A phenylalanine on a loop, just past the end of a helix, is the landmark of this site on a bacterial ArsR family transcriptional regulator. Around it lie hydrophobic helical residues, a histidine, several arginines and lysines, and the chain's C-terminal tail.

The target sequence was: MMSHEGELYRQHVRLSLLRCLVKAADYSLNDSILCDMLRAVRFSVTRDQVRGELYWLAEQGLLRIETYDTITVAVLTERGQDVAIGTASHPGIKRPSAR

The binder was a nanobody (VHH), which began as: QVQLVESGGGLVQAGGSLRLSCAASGRTDGIYLMAWFRQAPGKEREFVAAVDWLGFTDYADSVKGRFTISRDNAKNTVFLQMNSLKPEDTAVYYCAAAAGFPFYLDEDYFDYWGQGTQVTVSS

Backbone model:
């Protein structure tokens, strides 16, 4: 069973992915770039893990996926934008909070 | 190693404004989040405001609408604009940085700390 910290970590990876997309031109980035961006700030993620979270986010309606050969392109939806900036909430996505 | 140096503290009358600065130096690549904390005499250090590596911000409820955090990405400098100051804002203000993702916005999850700068708000 996934630990509480492991689940919380993935919820923050999801938030960070959405936030990268909000800052991107046309709200769009591929999985390779997203992985590089997260690793630059010391997230311990692989490209496969990033792609997995992108598919999960797409199932939630927070982004759309376009596939080109081996590249997965994520495109943020309006609801995904709202979750990324905090005007809407989603149970699988969490910001750091004060205790 | 990352070093943080605060400046801009001082004495101000209630209703006034101050702008704090925090300059980061050293190995600053990979800093996820920079934040301001404060500690009033006899109280525990408390979270004030944070800005992440993409520019998204968070604020303690007690300062929302009055304080604004911002970051100059090119210079690794974080600012705290404090408006409508109240006597209860009197504290030593600390700059802090987290190299990795912090699960909570409390002092235990921040890796680097400045020396602090005193802010005193007189009634």
């Amino acid at each position: 069973m996934m630990s509480h910290e492991g689940e919380l970590y993935r919820q923050h990876v999801r938030l960070s992915l959405l936030r990268c997309l909000v800052k991107a031109a046309d709200y769009s980035l591929n999985d390779s770039i997203l992985c590089d961006m997260l690793r630059a700030v010391r997230f311990s993620v692989t490209r496969d893990q990033v792609r997995g979270e992108l598919y999960w986010l797409a199932e939630q309606g927070l982004l759309r996926i376009e596939t080109y050969d081996t590249i997965t392109v994520a495109v943020l939806t309006e609801r995904g934008q709202d979750v990324a900036i905090g005007t809407a909430s989603h149970p699988g996505i969490k910001r750091p909070s004060a205790r | 190693q990352v070093q943080l140096v605060e400046s801009g503290g001082g004495l101000v009358q209630a209703g006034g404004s101050l702008r704090l600065s925090c300059a980061a130096s050293g190995r600053t690549d990979g800093i996820y989040l920079m934040a301001w904390f404060r500690q009033a005499p006899g109280k525990e250090r408390e979270f004030v405001a944070a800005v992440d590596w993409l520019g998204f911000t968070d604020y303690a409820d007690s300062v929302k609408g009055r304080f604004t955090i911002s970051r100059d990405n090119a210079k690794n400098t974080v600012f705290l604009q404090m408006n409508s100051l109240k006597p209860e804002d009197t504290a030593v203000y600390y700059c802090a940085a987290a190299a990795g993702f912090p699960f909570y916005l409390d002092e235990d999850y921040f890796d680097y700390w400045g020396q602090g700068t005193q802010v005193t708000v007189s009634s």

All structures and outcomes here were computed, so every gain or loss in binding is a prediction and none was measured. Residues are numbered sequentially along each chain, not by an antibody convention.

In the starting model, the binder's CDR1 and CDR2 loops lay mainly against the target's helices, while CDR3 reached from the N-terminal helix to the tail. Each candidate was made from the best design so far, called the parent.

## Candidate 1: F56→Y

The change F56→Y in CDR2 was expected to hurt badly. The parent's phenylalanine rested against target R19, V22, K23 and I85, and tyrosine kept all of these except V22. The added hydroxyl may have been hard to accommodate among aliphatic side chains, where a polar group can lose its water without finding a partner. F56 stayed.

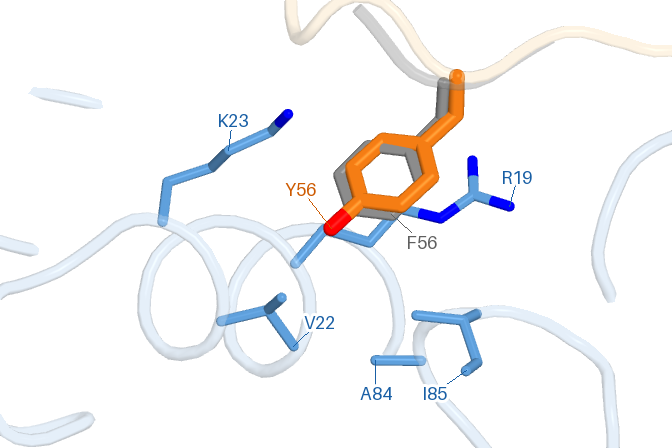
F56→Y is shown with the old side chain in gray, the new one in orange, and target R19, V22, K23 and I85 in blue. Throughout, dashed lines are the polar contacts of just the one model drawn; the description keeps to bonds found in a majority of the models.

## Candidate 2: W53→V

A large predicted loss followed W53→V, also in CDR2. Tryptophan had covered a hydrophobic patch formed by target C20, M37 and V41. The variant could not be placed reliably on the target, so its contacts are unknown, but valine was probably too small to span that surface. The parent was kept.

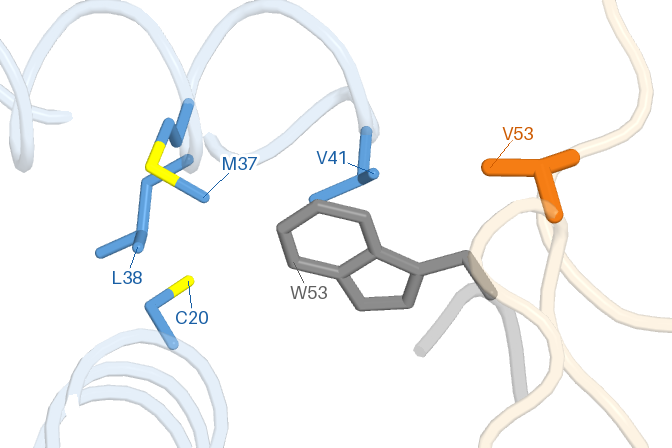
W53→V is shown beside target C20, M37, L38 and V41.

## Candidate 3: Y32→S

In CDR1, Y32→S was expected to hurt. The tyrosine ring had leaned on target V41 and F43, whereas serine found no lasting partner. Binder D106 gained contact with target R99, but this apparently did not make up for the missing ring, and Y32 was retained.

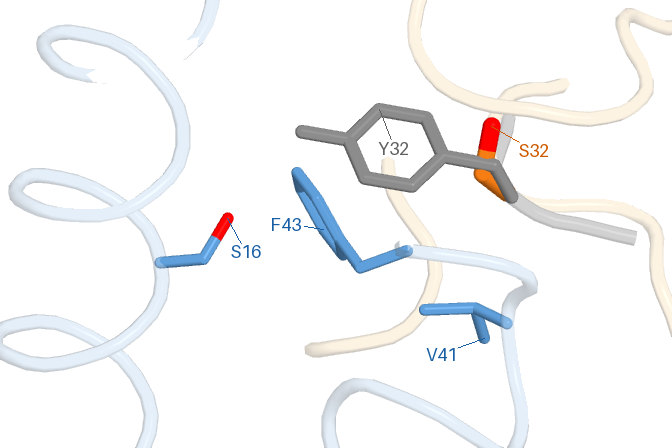
Y32→S is shown near target S16, V41 and F43.

## Candidate 4: A99→Q and L105→F

Together, the CDR3 changes A99→Q and L105→F left predicted binding about where it was. Glutamine settled against target R42, where alanine had only brushed V41 and R42. Phenylalanine preserved leucine's contacts with target P96 and S97, including the hydrogen bond between backbones at S97. The larger side chains brought no net benefit, and neither was adopted.

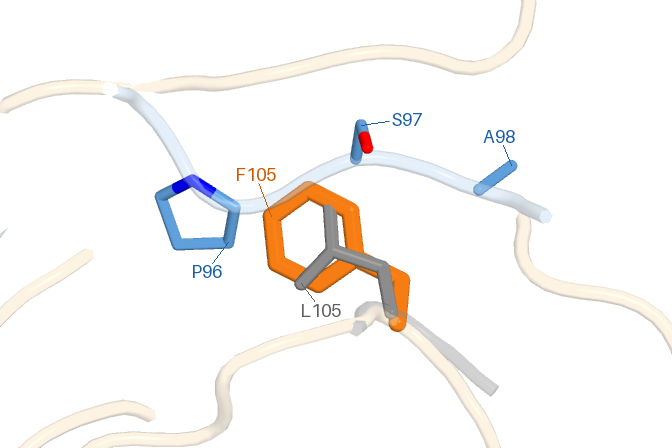
L105→F is shown alongside target P96, S97 and A98.

## Candidate 5: F56→E and F103→L

Pairing F56→E in CDR2 with F103→L in CDR3 was expected to hurt severely. In the parent, F56 met target R19, V22, K23 and I85, and F103 met target E5, L8 and Y9. No dependable arrangement emerged for the variant. Glutamate might look attractive beside arginine and lysine, but it would replace a hydrophobic ring poorly. Either change could have been responsible, and both were dropped.

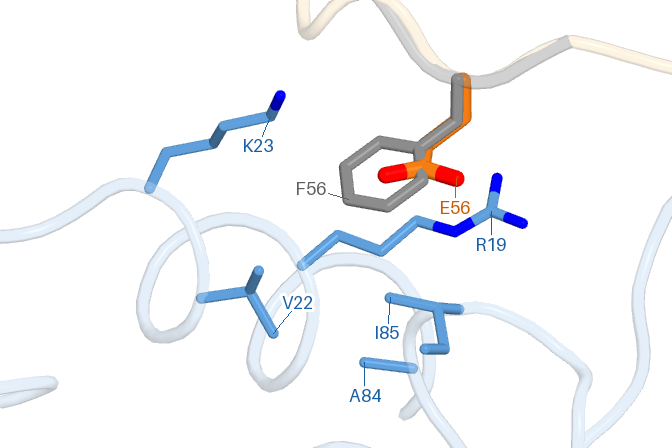
F56→E is laid onto the parent's pose, beside target R19, V22, K23 and I85.

## Candidate 6: F101→P and F103→P

Two prolines in CDR3, F101→P and F103→P, were expected to help. Position 101 kept target H12 and F43 but let go of P96. Position 103 left target E5, L8 and Y9, and its backbone formed a hydrogen bond to K94. Elsewhere, binder Y32 gained packing and a hydrogen bond with target H12, and binder W53 reached target F43.

Proline restricts the backbone, so the pair may have favored a loop shape that seated the neighboring aromatics better. Neither change can take the credit alone. This candidate became the parent.

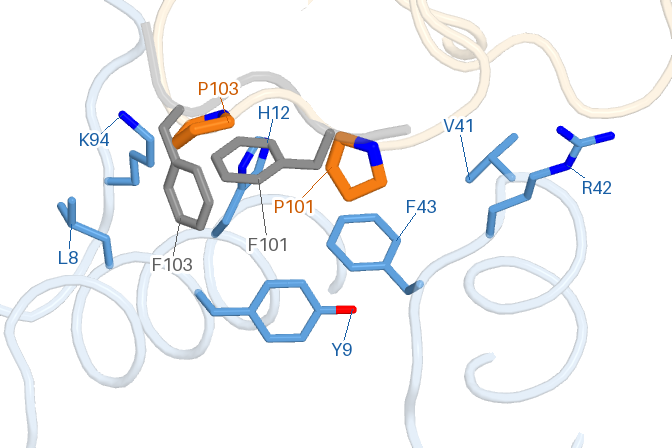
F101→P and F103→P are shown among target L8, Y9, H12, F43 and K94.

## Candidate 7: L105→F

Made alone on the new parent, L105→F was expected to hurt greatly. The ring still lay against target P96 and S97, but the backbone hydrogen bond to S97 was gone. Binder D106 and Y109 also lost hydrogen bonds to target R99, while framework F47 gained target A98. In this setting the bulkier residue seems to have disturbed the fit of CDR3 along the tail. Leucine was kept.

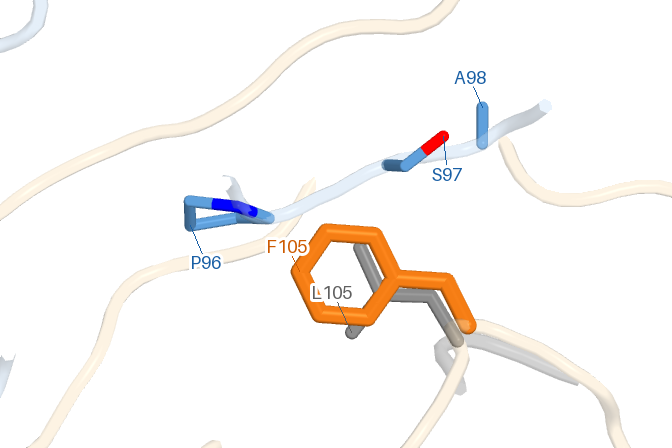
L105→F is shown next to target P96, S97 and A98.

## Candidate 8: P101→F and Y109→E

Predicted binding fell sharply with P101→F and Y109→E in CDR3. The restored phenylalanine added target Y9 to H12 and F43, and glutamate replaced tyrosine's hydrogen bond and packing at target R99 with a salt bridge. Binder W53 and D58 returned to their starting contacts, and binder P103 lost its bond to target K94. The proline-containing loop may have lost its favorable shape, though the two changes cannot be separated. Both were discarded.

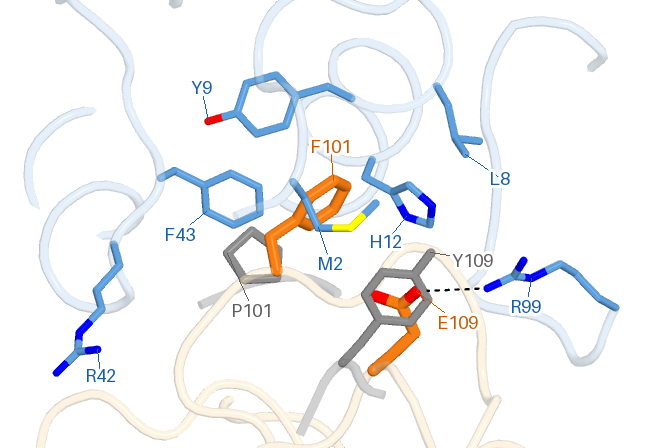
P101→F and Y109→E are shown with target Y9, H12, F43 and R99.

## Candidate 9: D58→E

Lengthening an acidic CDR2 side chain, D58→E, was expected to help. Aspartate had touched target P96; glutamate kept that contact and added a salt bridge to target R19. The extra methylene plausibly brought the carboxylate within reach of the arginine. Binder P101 lost contact with target H12, and binder Y104 lost a hydrogen bond to target H4, yet this candidate became the parent.

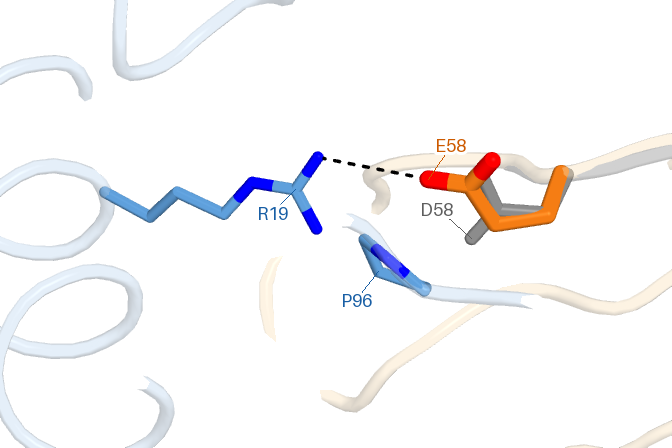
D58→E is shown with target R19 and P96.

## Candidate 10: G30→A

Adding a methyl group in CDR1 through G30→A was expected to hurt. Glycine had only grazed target A40, V41 and R42, and alanine still grazed A40 and R42. These contacts do little to explain the result. Glycine may have allowed a backbone shape less accessible to other residues, and it remained in place.

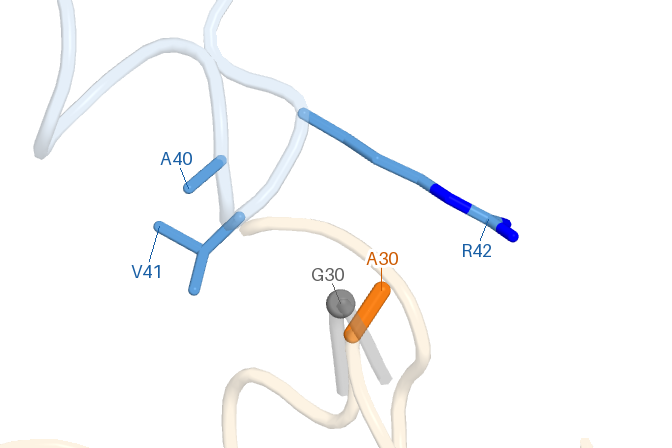
G30→A is shown near target A40, V41 and R42.

## Candidate 11: W53→I

The CDR2 change W53→I carried a heavy predicted penalty. Tryptophan had been lying against target V41 and F43, and with isoleucine the complex could not be modelled with confidence. Taken with the valine result, this suggested that hydrophobicity alone was insufficient and that the broad, flat indole mattered. W53 stayed.

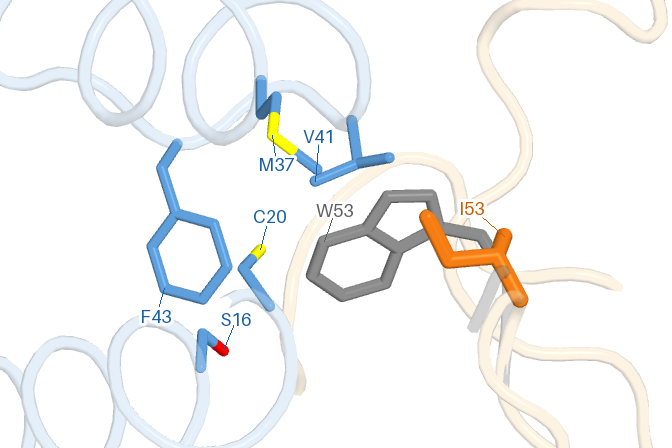
W53→I is shown among target C20, M37, V41 and F43.

## Candidate 12: P101→V and P103→Y

Replacing both introduced prolines, with P101→V and P103→Y, was expected to make little difference. Valine kept target F43 and added H12, while tyrosine exchanged the backbone bond to target K94 for contact with L8, Y9 and H12. Binder Y32 lost target H12, binder P102 gained target P96, and the salt bridge from binder E58 moved from target R19 to R95. Gains and losses apparently balanced, so the parent was kept.

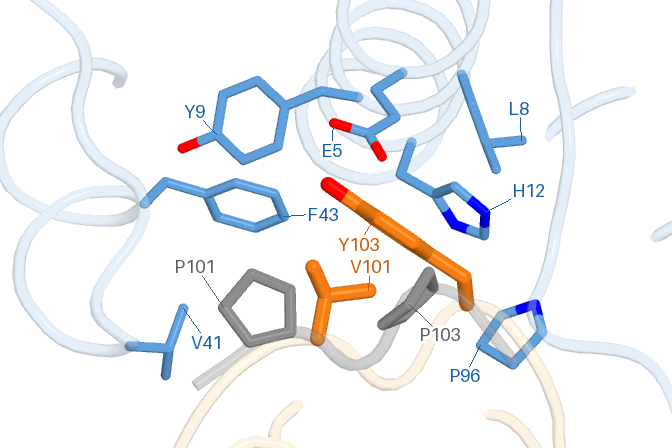
P101→V and P103→Y are shown with target L8, Y9, H12 and F43.

## Candidate 13: G30→S and P101→W

Combining G30→S in CDR1 with P101→W in CDR3 was expected to hurt a great deal. Serine, like glycine, only skimmed target A40, V41 and R42. Tryptophan reached beyond target F43 to L8, Y9 and H12, so wider contact did not mean a better design. Crowding at 101 or the loss of glycine could have been responsible, but the contacts do not say which. Neither change was kept.

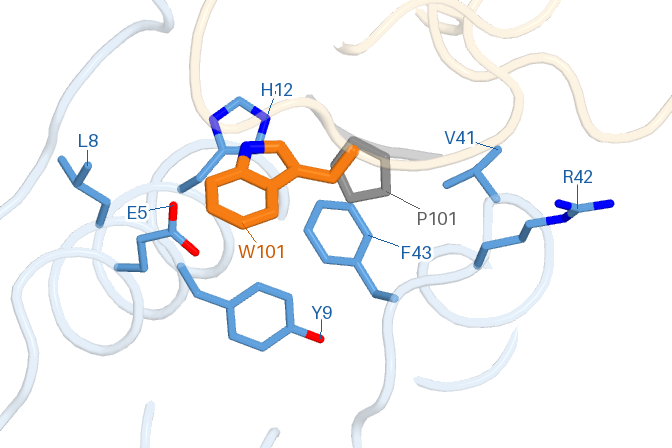
P101→W is shown beside target L8, Y9, H12 and F43.

## Candidate 14: P102→N and P103→L

With P102→N and P103→L in CDR3, predicted binding weakened. Position 102 stayed at the fringe of the interface. Leucine gave up the bond to target K94, met L8 and H12, and formed a backbone hydrogen bond with S97. Among other shifts, binder A99 lost target R42 and binder Y104 lost target L8. Removing adjacent prolines may have loosened the loop, and both were retained.

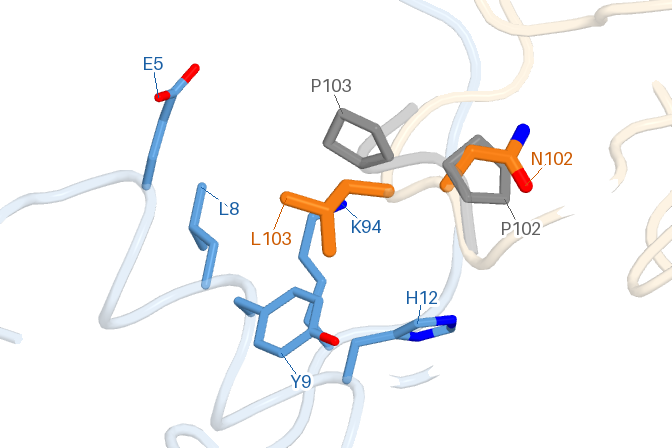
P102→N and P103→L are shown near target L8, Y9, H12 and K94.

## Candidate 15: L33→A and L105→F

The combination of L33→A in CDR1 and L105→F in CDR3 was expected to help. Neither residue at 33 made sustained contact with the target. L105 had lain along target P96, S97 and A98 with a backbone bond to S97, whereas F105 only brushed S97 and A98. Binder E58 left target R19 and hydrogen-bonded to the backbone of target S97 and A98.

L105→F alone had been strongly unfavorable, so trimming residue 33 may have made room for a different arrangement. That earlier parent also lacked E58, however, so the role of alanine was not isolated. Both changes were carried forward.

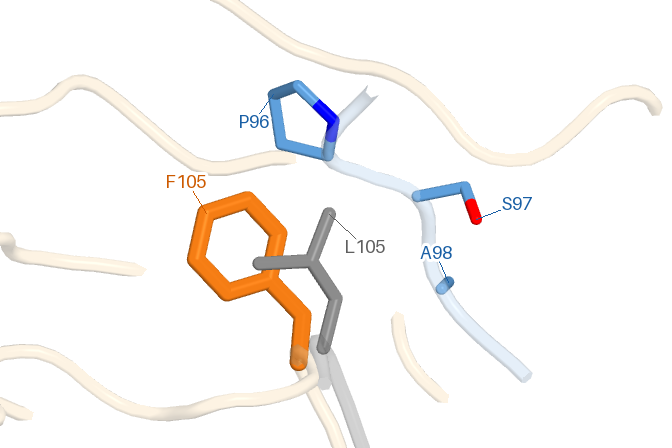
L105→F is shown against target P96, S97 and A98.

## Candidate 16: Y32→L

Back in CDR1, Y32→L was expected to hurt markedly. The parent's tyrosine touched target H12, V41 and F43 and hydrogen-bonded to H12. The variant gave no trustworthy placement to compare. Leucine offers neither an aromatic face nor a hydroxyl, which plausibly accounts for the loss, and the change was dropped.

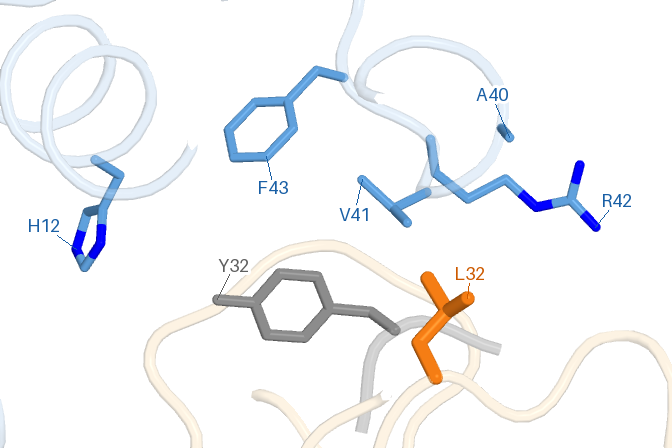
Y32→L is shown with target H12, V41 and F43.

## Candidate 17: Y32→R

At the same position, Y32→R produced a steep drop in predicted binding. Arginine kept target V41 and hydrogen-bonded to the backbone of target A40, but lost H12 and F43. Hydrogen bonds from binder G30 and A99 to target R42 also disappeared, as did that from binder E58 to target S97. A flexible, charged chain seemed a poor substitute for the ring, and tyrosine stayed.

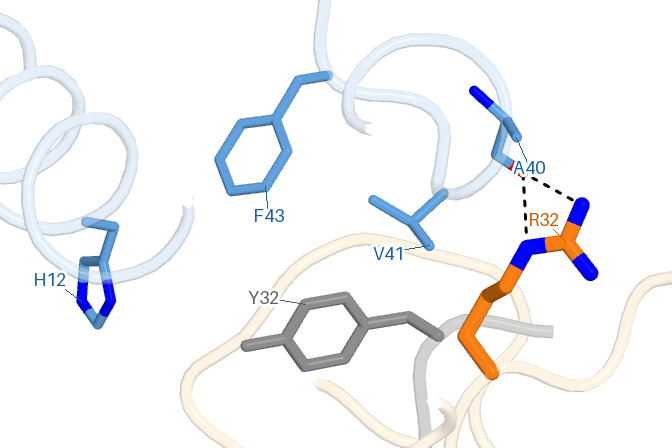
Y32→R is shown beside target H12, A40, V41 and F43.

## Candidate 18: D52→G and P103→V

D52→G in CDR2, together with P103→V in CDR3, was expected to hurt badly. In the parent, D52 formed a salt bridge with target R19 and the P103 backbone bonded to target K94. The variant's position on the target was too uncertain to interpret. Losing the charge pair is a plausible cause, but neither change was tested alone. The parent stood.

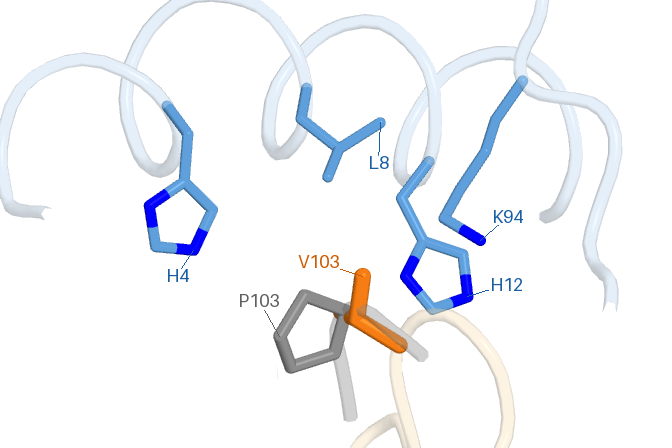
P103→V is laid onto the parent's pose, near target H4, L8, H12 and K94.

## The resulting design

Candidate 15 was the best overall, carrying L33→A, D58→E, F101→P, F103→P and L105→F. It was predicted to bind far better than the starting nanobody, and its interface was modelled with confidence.

Its sequence was: QVQLVESGGGLVQAGGSLRLSCAASGRTDGIYAMAWFRQAPGKEREFVAAVDWLGFTEYADSVKGRFTISRDNAKNTVFLQMNSLKPEDTAVYYCAAAAGPPPYFDEDYFDYWGQGTQVTVSS

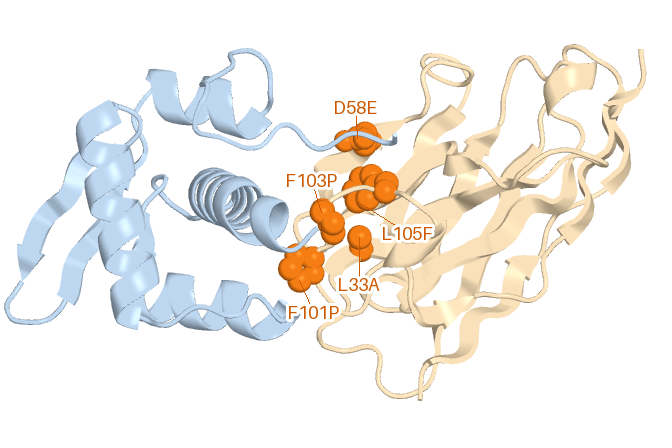
The whole final complex is shown with the target in pale blue, the binder in pale orange, and side chains that differ from the start as orange spheres.

## What this target wants from a binder

The predictions favored three aromatic anchors on the binder: Y32 against target H12, V41 and F43, W53 against target V41 and F43, and F56 against target R19, V22, K23 and I85. Every replacement tried at these positions was unfavorable, even the addition of a hydroxyl at 56. Beside them, the favored design placed acidic residues, with D52 pairing with target R19 and glutamate at 58 reaching either that arginine or the backbone of the tail.

In CDR3, the predictions favored compact residues and backbone hydrogen bonds, with P101 against target R42 and F43, binder A99 bonded to target R42, and P103 bonded to target K94. Valine at 101 with tyrosine at 103 did about as well as the prolines. Phenylalanine at 105 was favored only in the company of A33 and E58, so it should be judged in context.

The predictions argued against shrinking or charging the aromatic anchors and against replacing G30. They also disfavored designs that put a large ring back at 101 or removed D52 or P102, although that evidence came only from paired changes.